Engineer: The most distinctive residue of this site is a tryptophan, exposed on a target helix with a cysteine and a tyrosine close by. The target is the condensin complex subunit 1 N-terminal domain-containing protein from Aphanomyces astaci, and the binder is an 84-residue helical minibinder.
Target sequence: MSSSAKVKSSGVRRSSRPDADRSDDQRKEKDPLALRQLSTPDDLDTYMEKLYEEDMESKLDGITQILNLSEYGANIEMLVQNEAVLNDEYKKNYDFTLHMMRIFWCYSNFLQLHPILSNYRIGAITLKIVDFEVKRHQLRIEEEKLLQESLVKASHEHPDVLAKLKSEAKKNKKRSKKQDQLLFVCLSVLFNLSEDIHTERKMVKKKIVHFLAKMLDRVTPDLVILTLGFLKKLR
Starting binder sequence: DDLFFIYMTYNQLQFYLFNRRNDIDDDEARETAILFMARYFAEKGGTGLSAEELYDIFSEMDDDDLDEIAEDLKDKLAEFLARQ

Backbone model:
Amino acid sequence: MSSSAKVKSSGVRRSSRPDADRSDDQRKEKDPLALRQLSTPDDLDTYMEKLYEEDMESKLDGITQILNLSEYGANIEMLVQNEAVLNDEYKKNYDFTLHMMRIFWCYSNFLQLHPILSNYRIGAITLKIVDFEVKRHQLRIEEEKLLQESLVKASHEHPDVLAKLKSEAKKNKKRSKKQDQLLFVCLSVLFNLSEDIHTERKMVKKKIVHFLAKMLDRVTPDLVILTLGFLKKLR
Amino acid sequence: DDLFFIYMTYNQLQFYLFNRRNDIDDDEARETAILFMARYFAEKGGTGLSAEELYDIFSEMDDDDLDEIAEDLKDKLAEFLARQ
């Protein structure tokens, strides 16, 4: 067992200045591989600047490019210090939040990075996201009950109303499954951070058991399995 | 660090496979996993193939093939951690 290996993950020297030697502004736009490889370490500062743009498409592009660079490990402090993370603006877009949390999930696997994540309150931010999504799920349950009641009433009289109501029920089911993506990532981050007993105690004080109990009604098997494992750990 | 690279690659691949096991469509998750694999194997795999060539190869794989790669990465990660 070697705890010292964690110190070696700080390969931050990869942030060397981008080489501006691009041969063409529209380098082979039809090259499928060029279209797939959008992230380069030399452009990290540019991706970070996109997080300050007002339009969400730019923010989402920026966080996506940063996610694609996470294998180098250099960008954690730059990201957690970014005002888009610190000021809760990430909540305006689900995909942005998901990509942000996937980055934190990657980092949370490394014990040597836990002090940085804790210092910038990533555990608290993650719990806020879980709380927000649990409340949205409760509202969706209420909407689904009303839709189901309407579907039963409409089934005998108006086939076009029935088809529309069934389409809305399918959309809500897909939305709930998509929500389970984010919840799974969030709980994975919290589970990893709970390796530290003081962090675990803070989570219990902030009622994580309540949120975990709410996950048991979800239909995504891997989320329920993670939840049961987390509850077992907390005993 | 090689441990960091393996872990990040495995994490992205597992996120995609989680989605697939639960019938969640996420093409972006797939593309990210493939990108990480292509970069990792180009740099550390000893195949002599570029990341671009590996990206095209991995892009053609089905989920069963990706599951096999995930198992290989899990084994490499376990070997790396055992040496620590």
How does the binder meet that tryptophan, and how far can the answers be trusted?

Analyst: The tryptophan is the target's Trp105, and the binder's first helix lies against it through Asn11 and Phe15. Further along that helix, Arg21 forms a salt bridge with the target's Asp222. On the second helix, Arg39 pairs with the target's Glu71. Nothing here is measured at the bench: the structures are computed, and each verdict rests on how a structure prediction model scores the interface.

Engineer: Start with the two residues at the tryptophan. Does p.Asn11Trp/p.Phe15Trp give this binder better affinity for the target than the starting design has?

Analyst: No, the predicted affinity is far poorer, so the starting design stays the current lead. Asn11 touches the target's Trp105 and Cys106, and Trp11 adds Arg102. Trp15 keeps Phe15's neighbors, the target's Leu98, Arg102, Trp105 and Val185, and gains Gln181. Elsewhere, though, the binder's Phe5 loses the target's Glu71, and Asp26 loses its hydrogen bond to Gln181. Two bulky rings may be too much for this surface, but the swaps are not separated.

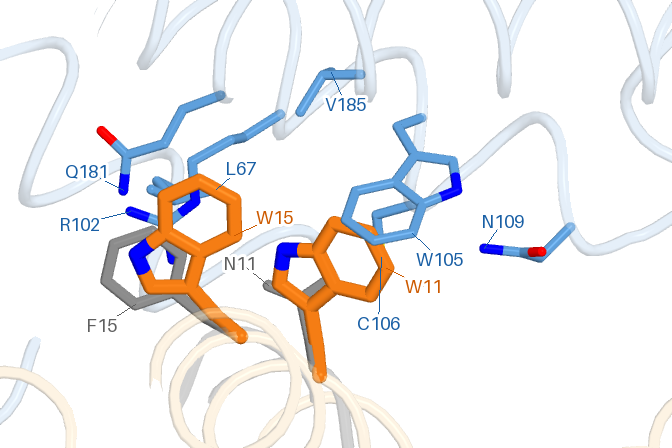
p.Asn11Trp/p.Phe15Trp near the target's Arg102, Trp105, Cys106 and Gln181, with the old side chains gray, the new ones orange and the target's residues blue. Dashes in these pictures mark polar contacts in a single prediction; only those that persist from model to model count as bonds in the text.

Engineer: Now the second helix, near its end. What is the impact of p.Glu43Pro on binding strength?

Analyst: Predicted binding strength is essentially unaffected, and the current lead stays. Neither Glu43 nor Pro43 has a lasting contact with the target. The likely reason is simply that this position sits outside the interface.

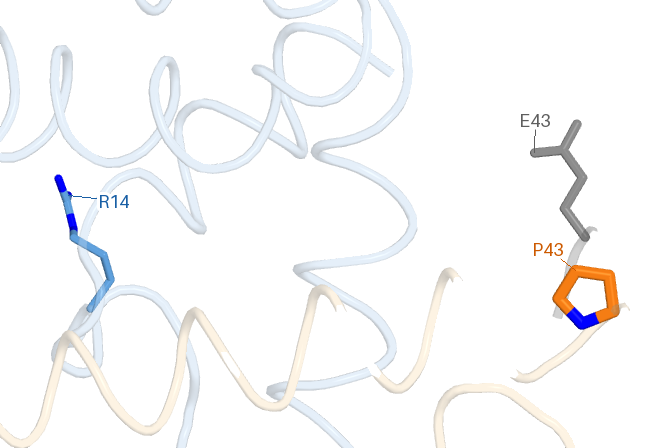
p.Glu43Pro, drawn with the target's Arg14.

Engineer: Back to the first helix, with a second change on helix two. Would p.Met8Phe/p.Lys44Tyr make the binder better?

Analyst: Probably, yes: the design is predicted to be better and becomes the current lead. Met8 lies against the target's Ser70, Glu71, Cys106 and Tyr107. Phe8 keeps all four and reaches the target's Phe110 as well. An aromatic ring plausibly suits a spot between a tyrosine and a phenylalanine. Residue 44 touches nothing on the target before or after, but the swaps arrive together, so the credit isn't strictly assigned. The binder's Asn11 also gains a hydrogen bond to the target's Asn109.

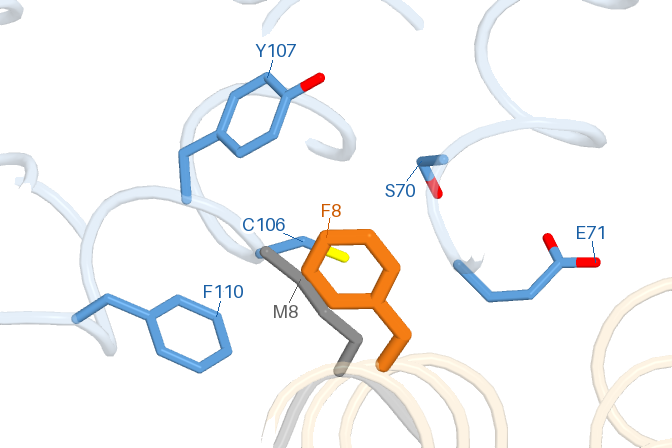
p.Met8Phe beside the target's Ser70, Glu71, Cys106, Tyr107 and Phe110.

Engineer: Next door is Tyr7, and Tyr55 is on the third helix. Does p.Tyr7Arg/p.Tyr55Leu raise, lower or preserve binding to the target?

Analyst: It raises it, by prediction, and this design is the new current lead. Arg7 meets the same two target residues as Tyr7, Asn109 and Phe110. Tyr55 rests on the target's Pro32, while Leu55 has no lasting contact. The contact list therefore doesn't explain the gain, and the pair doesn't show which swap matters.

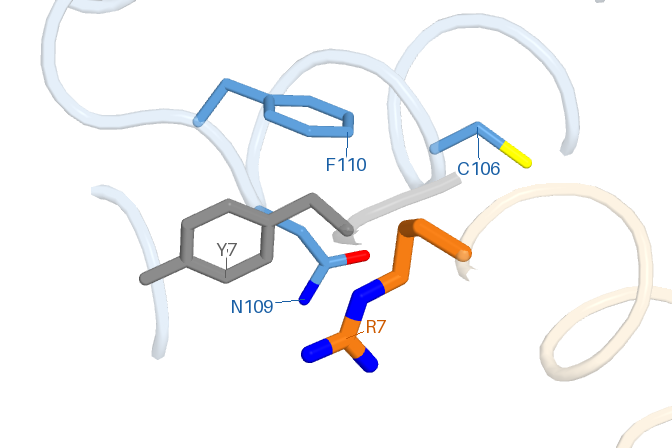
p.Tyr7Arg beside the target's Cys106, Asn109 and Phe110.

Engineer: Suppose position 7 goes back to tyrosine and the arginine on helix two loses its charge. Would p.Arg7Tyr/p.Arg39Leu be a gain or a loss for binding to the target?

Analyst: A loss, and a large one by prediction; the current lead is kept. Tyr7 still touches the target's Asn109 and Phe110. Arg39, however, forms a salt bridge with the target's Glu71 and a hydrogen bond to the backbone of Asn68, and Leu39 has no steady contact in their place. An uncharged side chain can't answer Glu71, which probably contributes to the drop, though the return to Tyr7 may also play a part.

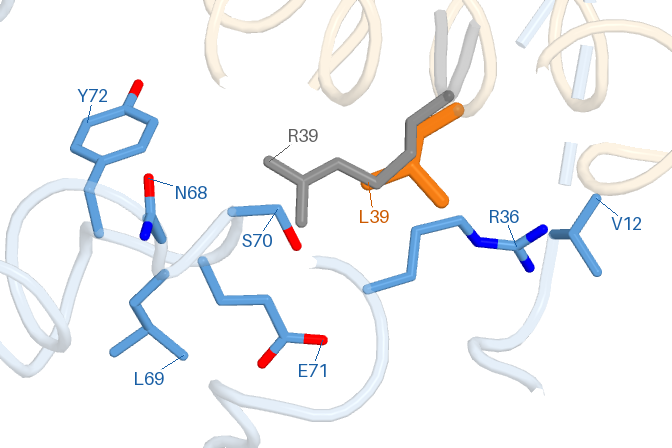
p.Arg39Leu near the target's Arg36, Asn68, Glu71 and Tyr72.

Engineer: And if the charge at 39 is reversed instead? Does p.Arg7Tyr/p.Arg39Glu bind with better affinity than the current lead?

Analyst: No, the predicted affinity is again far poorer, and the lead doesn't change. Tyr7 once more holds the target's Asn109 and Phe110. Glu39 gives up the salt bridge to Glu71 and the hydrogen bond to Asn68, and only grazes the target's Arg13 and Arg14. Two negative charges near each other should repel, a likely part of the loss. The binder's Glu28 also loses its contacts with the target's His99 and Arg102. As before, the Tyr7 change comes along with it.

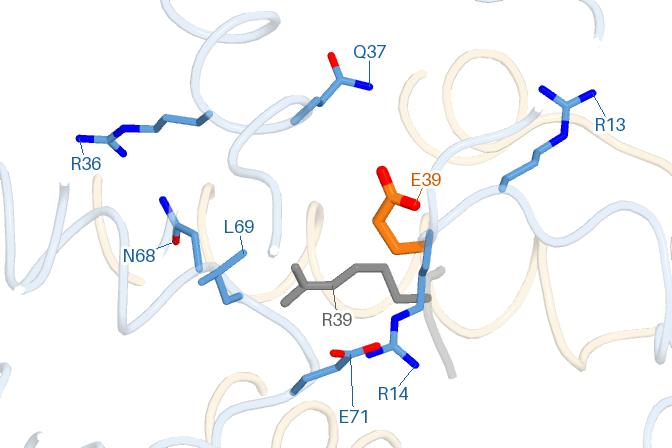
p.Arg39Glu near the target's Arg13, Arg14, Asn68 and Glu71.

Engineer: Take two positions away from the main contacts, a loop and the fourth helix. What does p.Leu49Tyr/p.Glu68Val do to binding strength?

Analyst: Predicted binding strength is about the same, and the current lead stays. None of the four side chains, old or new, keeps a contact with the target, which probably explains the flat result.

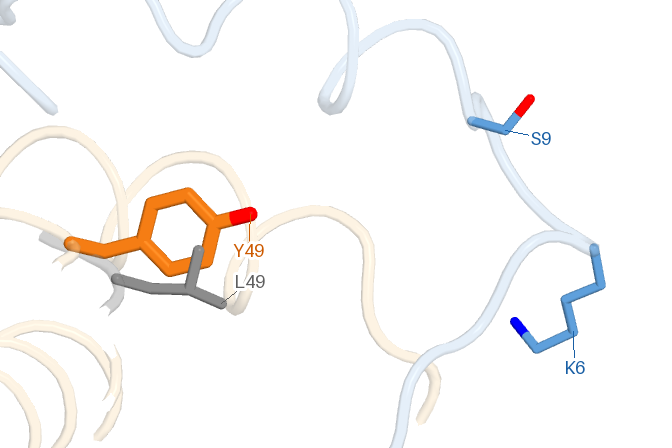
p.Leu49Tyr, drawn with the target's Lys6 and Ser9.

Engineer: Phe5 is on the first helix, by Glu71. Would p.Phe5Leu make the binder better?

Analyst: Probably not; it looks unchanged, so the lead is kept. Phe5 lies against the target's Glu71, and Leu5 loses that touch. A lone ring against a charged residue may add little, which would fit the small effect.

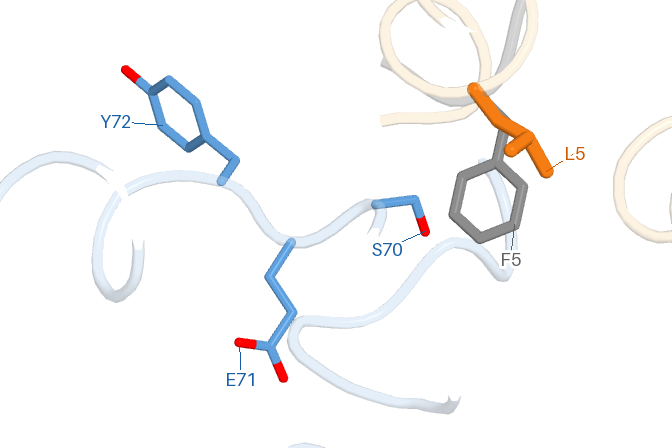
p.Phe5Leu near the target's Ser70, Glu71 and Tyr72.

Engineer: Does p.Leu3His/p.Thr32Ala, at the start of helix one and on helix two, raise, lower or preserve binding?

Analyst: It preserves it, by prediction, and the current lead stands. Leu3 rests on the target's Phe110, and His3 meets it only faintly. Thr32 and Ala32 alike make only slight contact with the target's Asn68 and Arg102. Both positions seem to lie at the margin of the interface, so little is at stake.

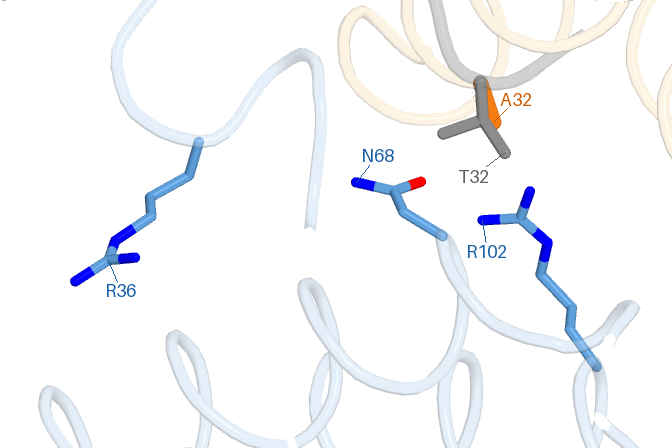
p.Thr32Ala near the target's Arg36, Asn68 and Arg102.

Engineer: Phe18 has many neighbors. Is p.Gln12Asn/p.Phe18Ala a gain or a loss for binding?

Analyst: Neither one: predicted binding is about equal, and the lead doesn't change. Asn12 keeps Gln12's hydrogen bond to the target's Arg102. Phe18 touches the target's Asp180, Gln181, Phe184, Thr220 and Asp222, while Ala18 only brushes Asp222. So much lost contact would suggest a penalty, and the contacts don't explain why none appears.

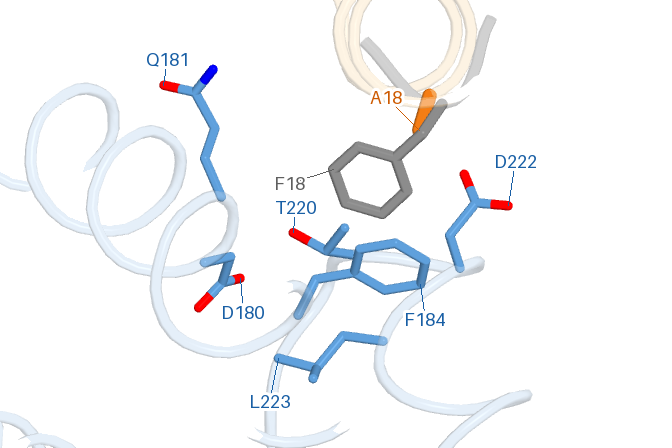
p.Phe18Ala near the target's Asp180, Gln181, Phe184, Thr220 and Asp222.

Engineer: Glu28 opens the second helix, facing a histidine and an arginine. Does p.Glu28Asp/p.Thr32Val improve affinity over the current lead?

Analyst: No, the predicted affinity is about equal, and the lead is kept. Glu28 hydrogen-bonds to the target's His99 and forms a salt bridge with Arg102. Asp28 has the same charge on a shorter side chain, loses both, and only skims the target's Met56. Val32 makes faint contact with the target's Leu60 and Arg102. Those polar contacts may be worth little in this model.

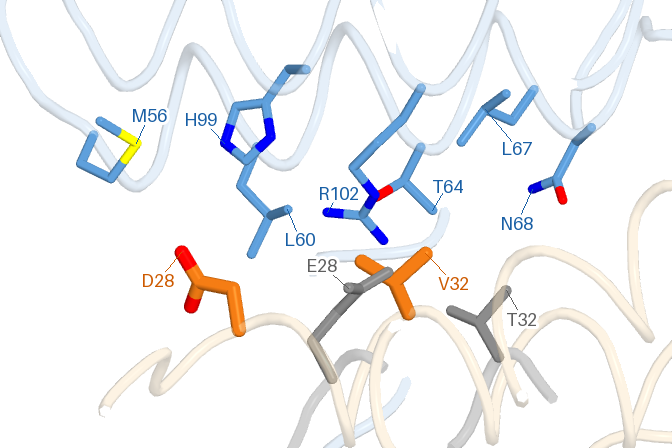
p.Glu28Asp/p.Thr32Val near the target's Met56, Leu60, His99 and Arg102.

Engineer: Identify the impact of p.Gly46Asn, in the loop after helix two.

Analyst: Predicted binding strength is unaffected, and the current lead stays. Neither Gly46 nor Asn46 has a lasting contact with the target, so there is probably little for the swap to disturb.

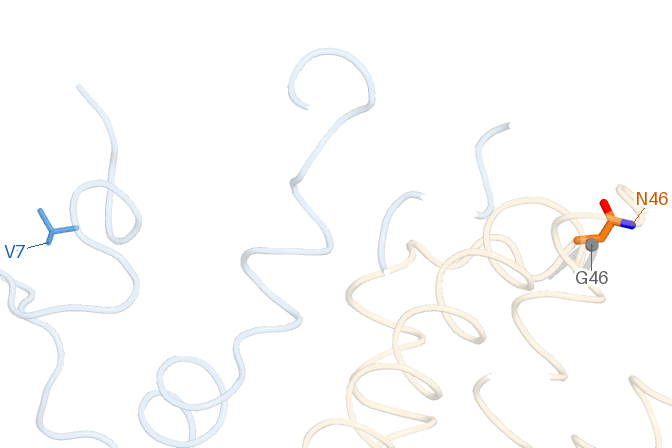
p.Gly46Asn, drawn with the target's Val7.

Engineer: Return to Phe15, at the tryptophan. Would p.Phe15Pro/p.Leu35Ile make the binder better?

Analyst: Probably not; it looks far worse, and the lead is retained. Phe15 touches the target's Leu98, Arg102, Trp105, Gln181 and Val185, and Leu35 touches Asn68. With the swaps, the model can't place the binder reliably, so the new contacts can't be read. Proline fits poorly within a helix, a likely cause, though Leu35Ile isn't tested apart from it.

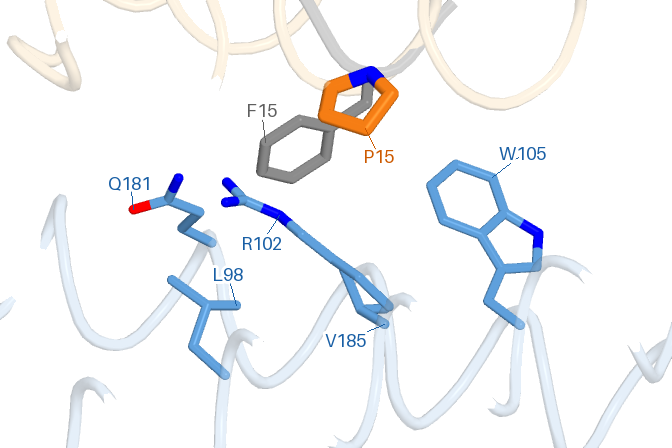
p.Phe15Pro near the target's Leu98, Arg102, Trp105, Gln181 and Val185.

Engineer: At the same position, does p.Phe15Met raise, lower or preserve binding?

Analyst: It raises it, by prediction, and the design becomes the current lead. This swap is alone, so the effect belongs to it. Met15 keeps the target's Trp105 and Gln181 but lets go of Leu98, Arg102 and Val185. Fewer contacts don't explain a gain; perhaps a slimmer, flexible nonpolar side chain simply sits more easily against the tryptophan.

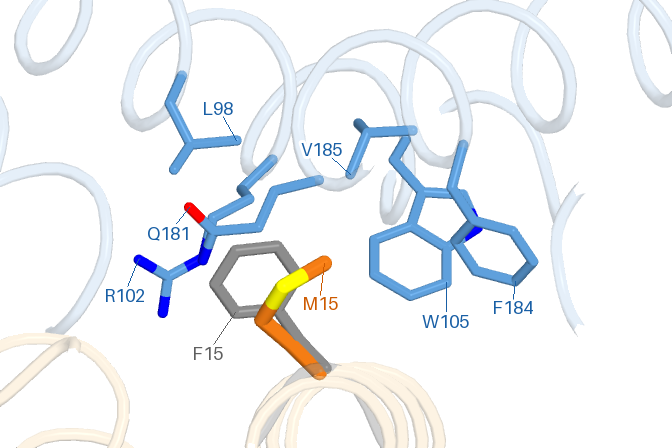
p.Phe15Met near the target's Leu98, Arg102, Trp105, Gln181 and Val185.

Engineer: From that lead, would p.Arg7Tyr/p.Phe36Thr be a gain or a loss?

Analyst: A loss, predicted to be large, so the lead with Met15 is kept. Tyr7 again touches the target's Asn109 and Phe110. Phe36 rests on the target's Asn68, and Thr36 has no steady contact there. The binder's Leu35 also loses the target's Leu38 and Asn68. Threonine's smaller size may leave that area thinly covered, but the Tyr7 change could share the blame.

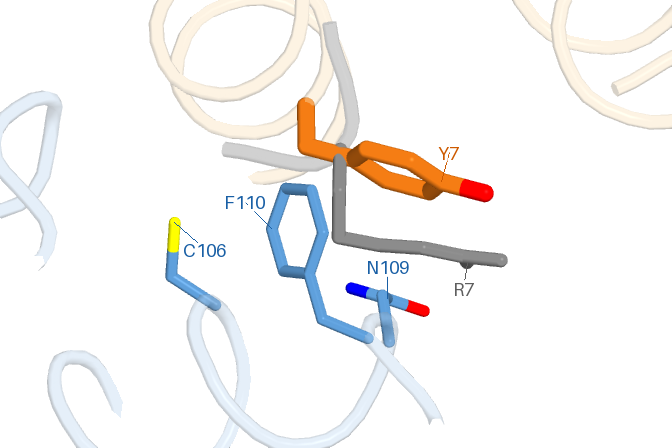
p.Arg7Tyr beside the target's Cys106, Asn109 and Phe110.

Engineer: Which design is best overall, then, and how does it differ from the start?

Analyst: It is the lead with Met15, which carries p.Tyr7Arg/p.Met8Phe/p.Phe15Met/p.Lys44Tyr/p.Tyr55Leu and is predicted to be far better than the start.
Final binder sequence: DDLFFIRFTYNQLQMYLFNRRNDIDDDEARETAILFMARYFAEYGGTGLSAEELLDIFSEMDDDDLDEIAEDLKDKLAEFLARQ

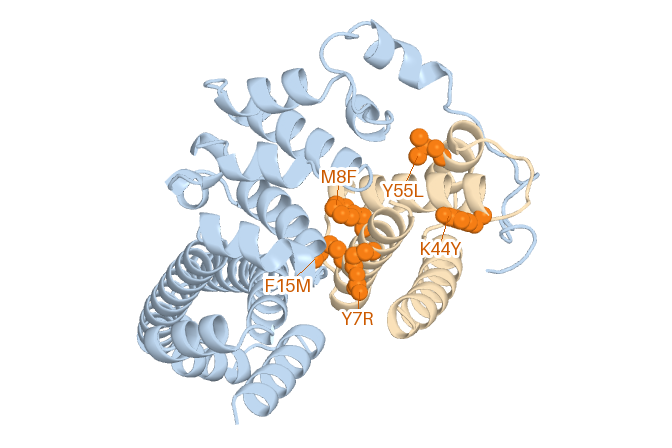
The whole final complex, with the target pale blue, the binder pale orange and the side chains that differ from the start as orange spheres.

Engineer: So what does this target want from a binder?

Analyst: The predictions favor a first helix that lays nonpolar side chains along the target's Trp105, Cys106, Tyr107 and Phe110. At position 8 they favor phenylalanine over methionine, with the caveat that Lys44Tyr comes with it. At 15, beside Trp105, they favor methionine over phenylalanine; proline and tryptophan fare badly there, each in company. At 7, arginine looks better than tyrosine, though it is never tested alone.

On the second helix, the predictions favor a positive charge at 39 to meet the target's Glu71, and advise against a neutral or negative side chain. Phe36 seems worth keeping, less certainly. Both warnings come from designs that also restore Tyr7.

Contact alone is a poor guide. Trimming Phe5, Phe18 or Glu28 costs contacts yet barely moves the prediction, and positions 43, 46, 49 and 68 look free to vary, at least for the swaps tried. Whether any of these designs really binds remains unknown.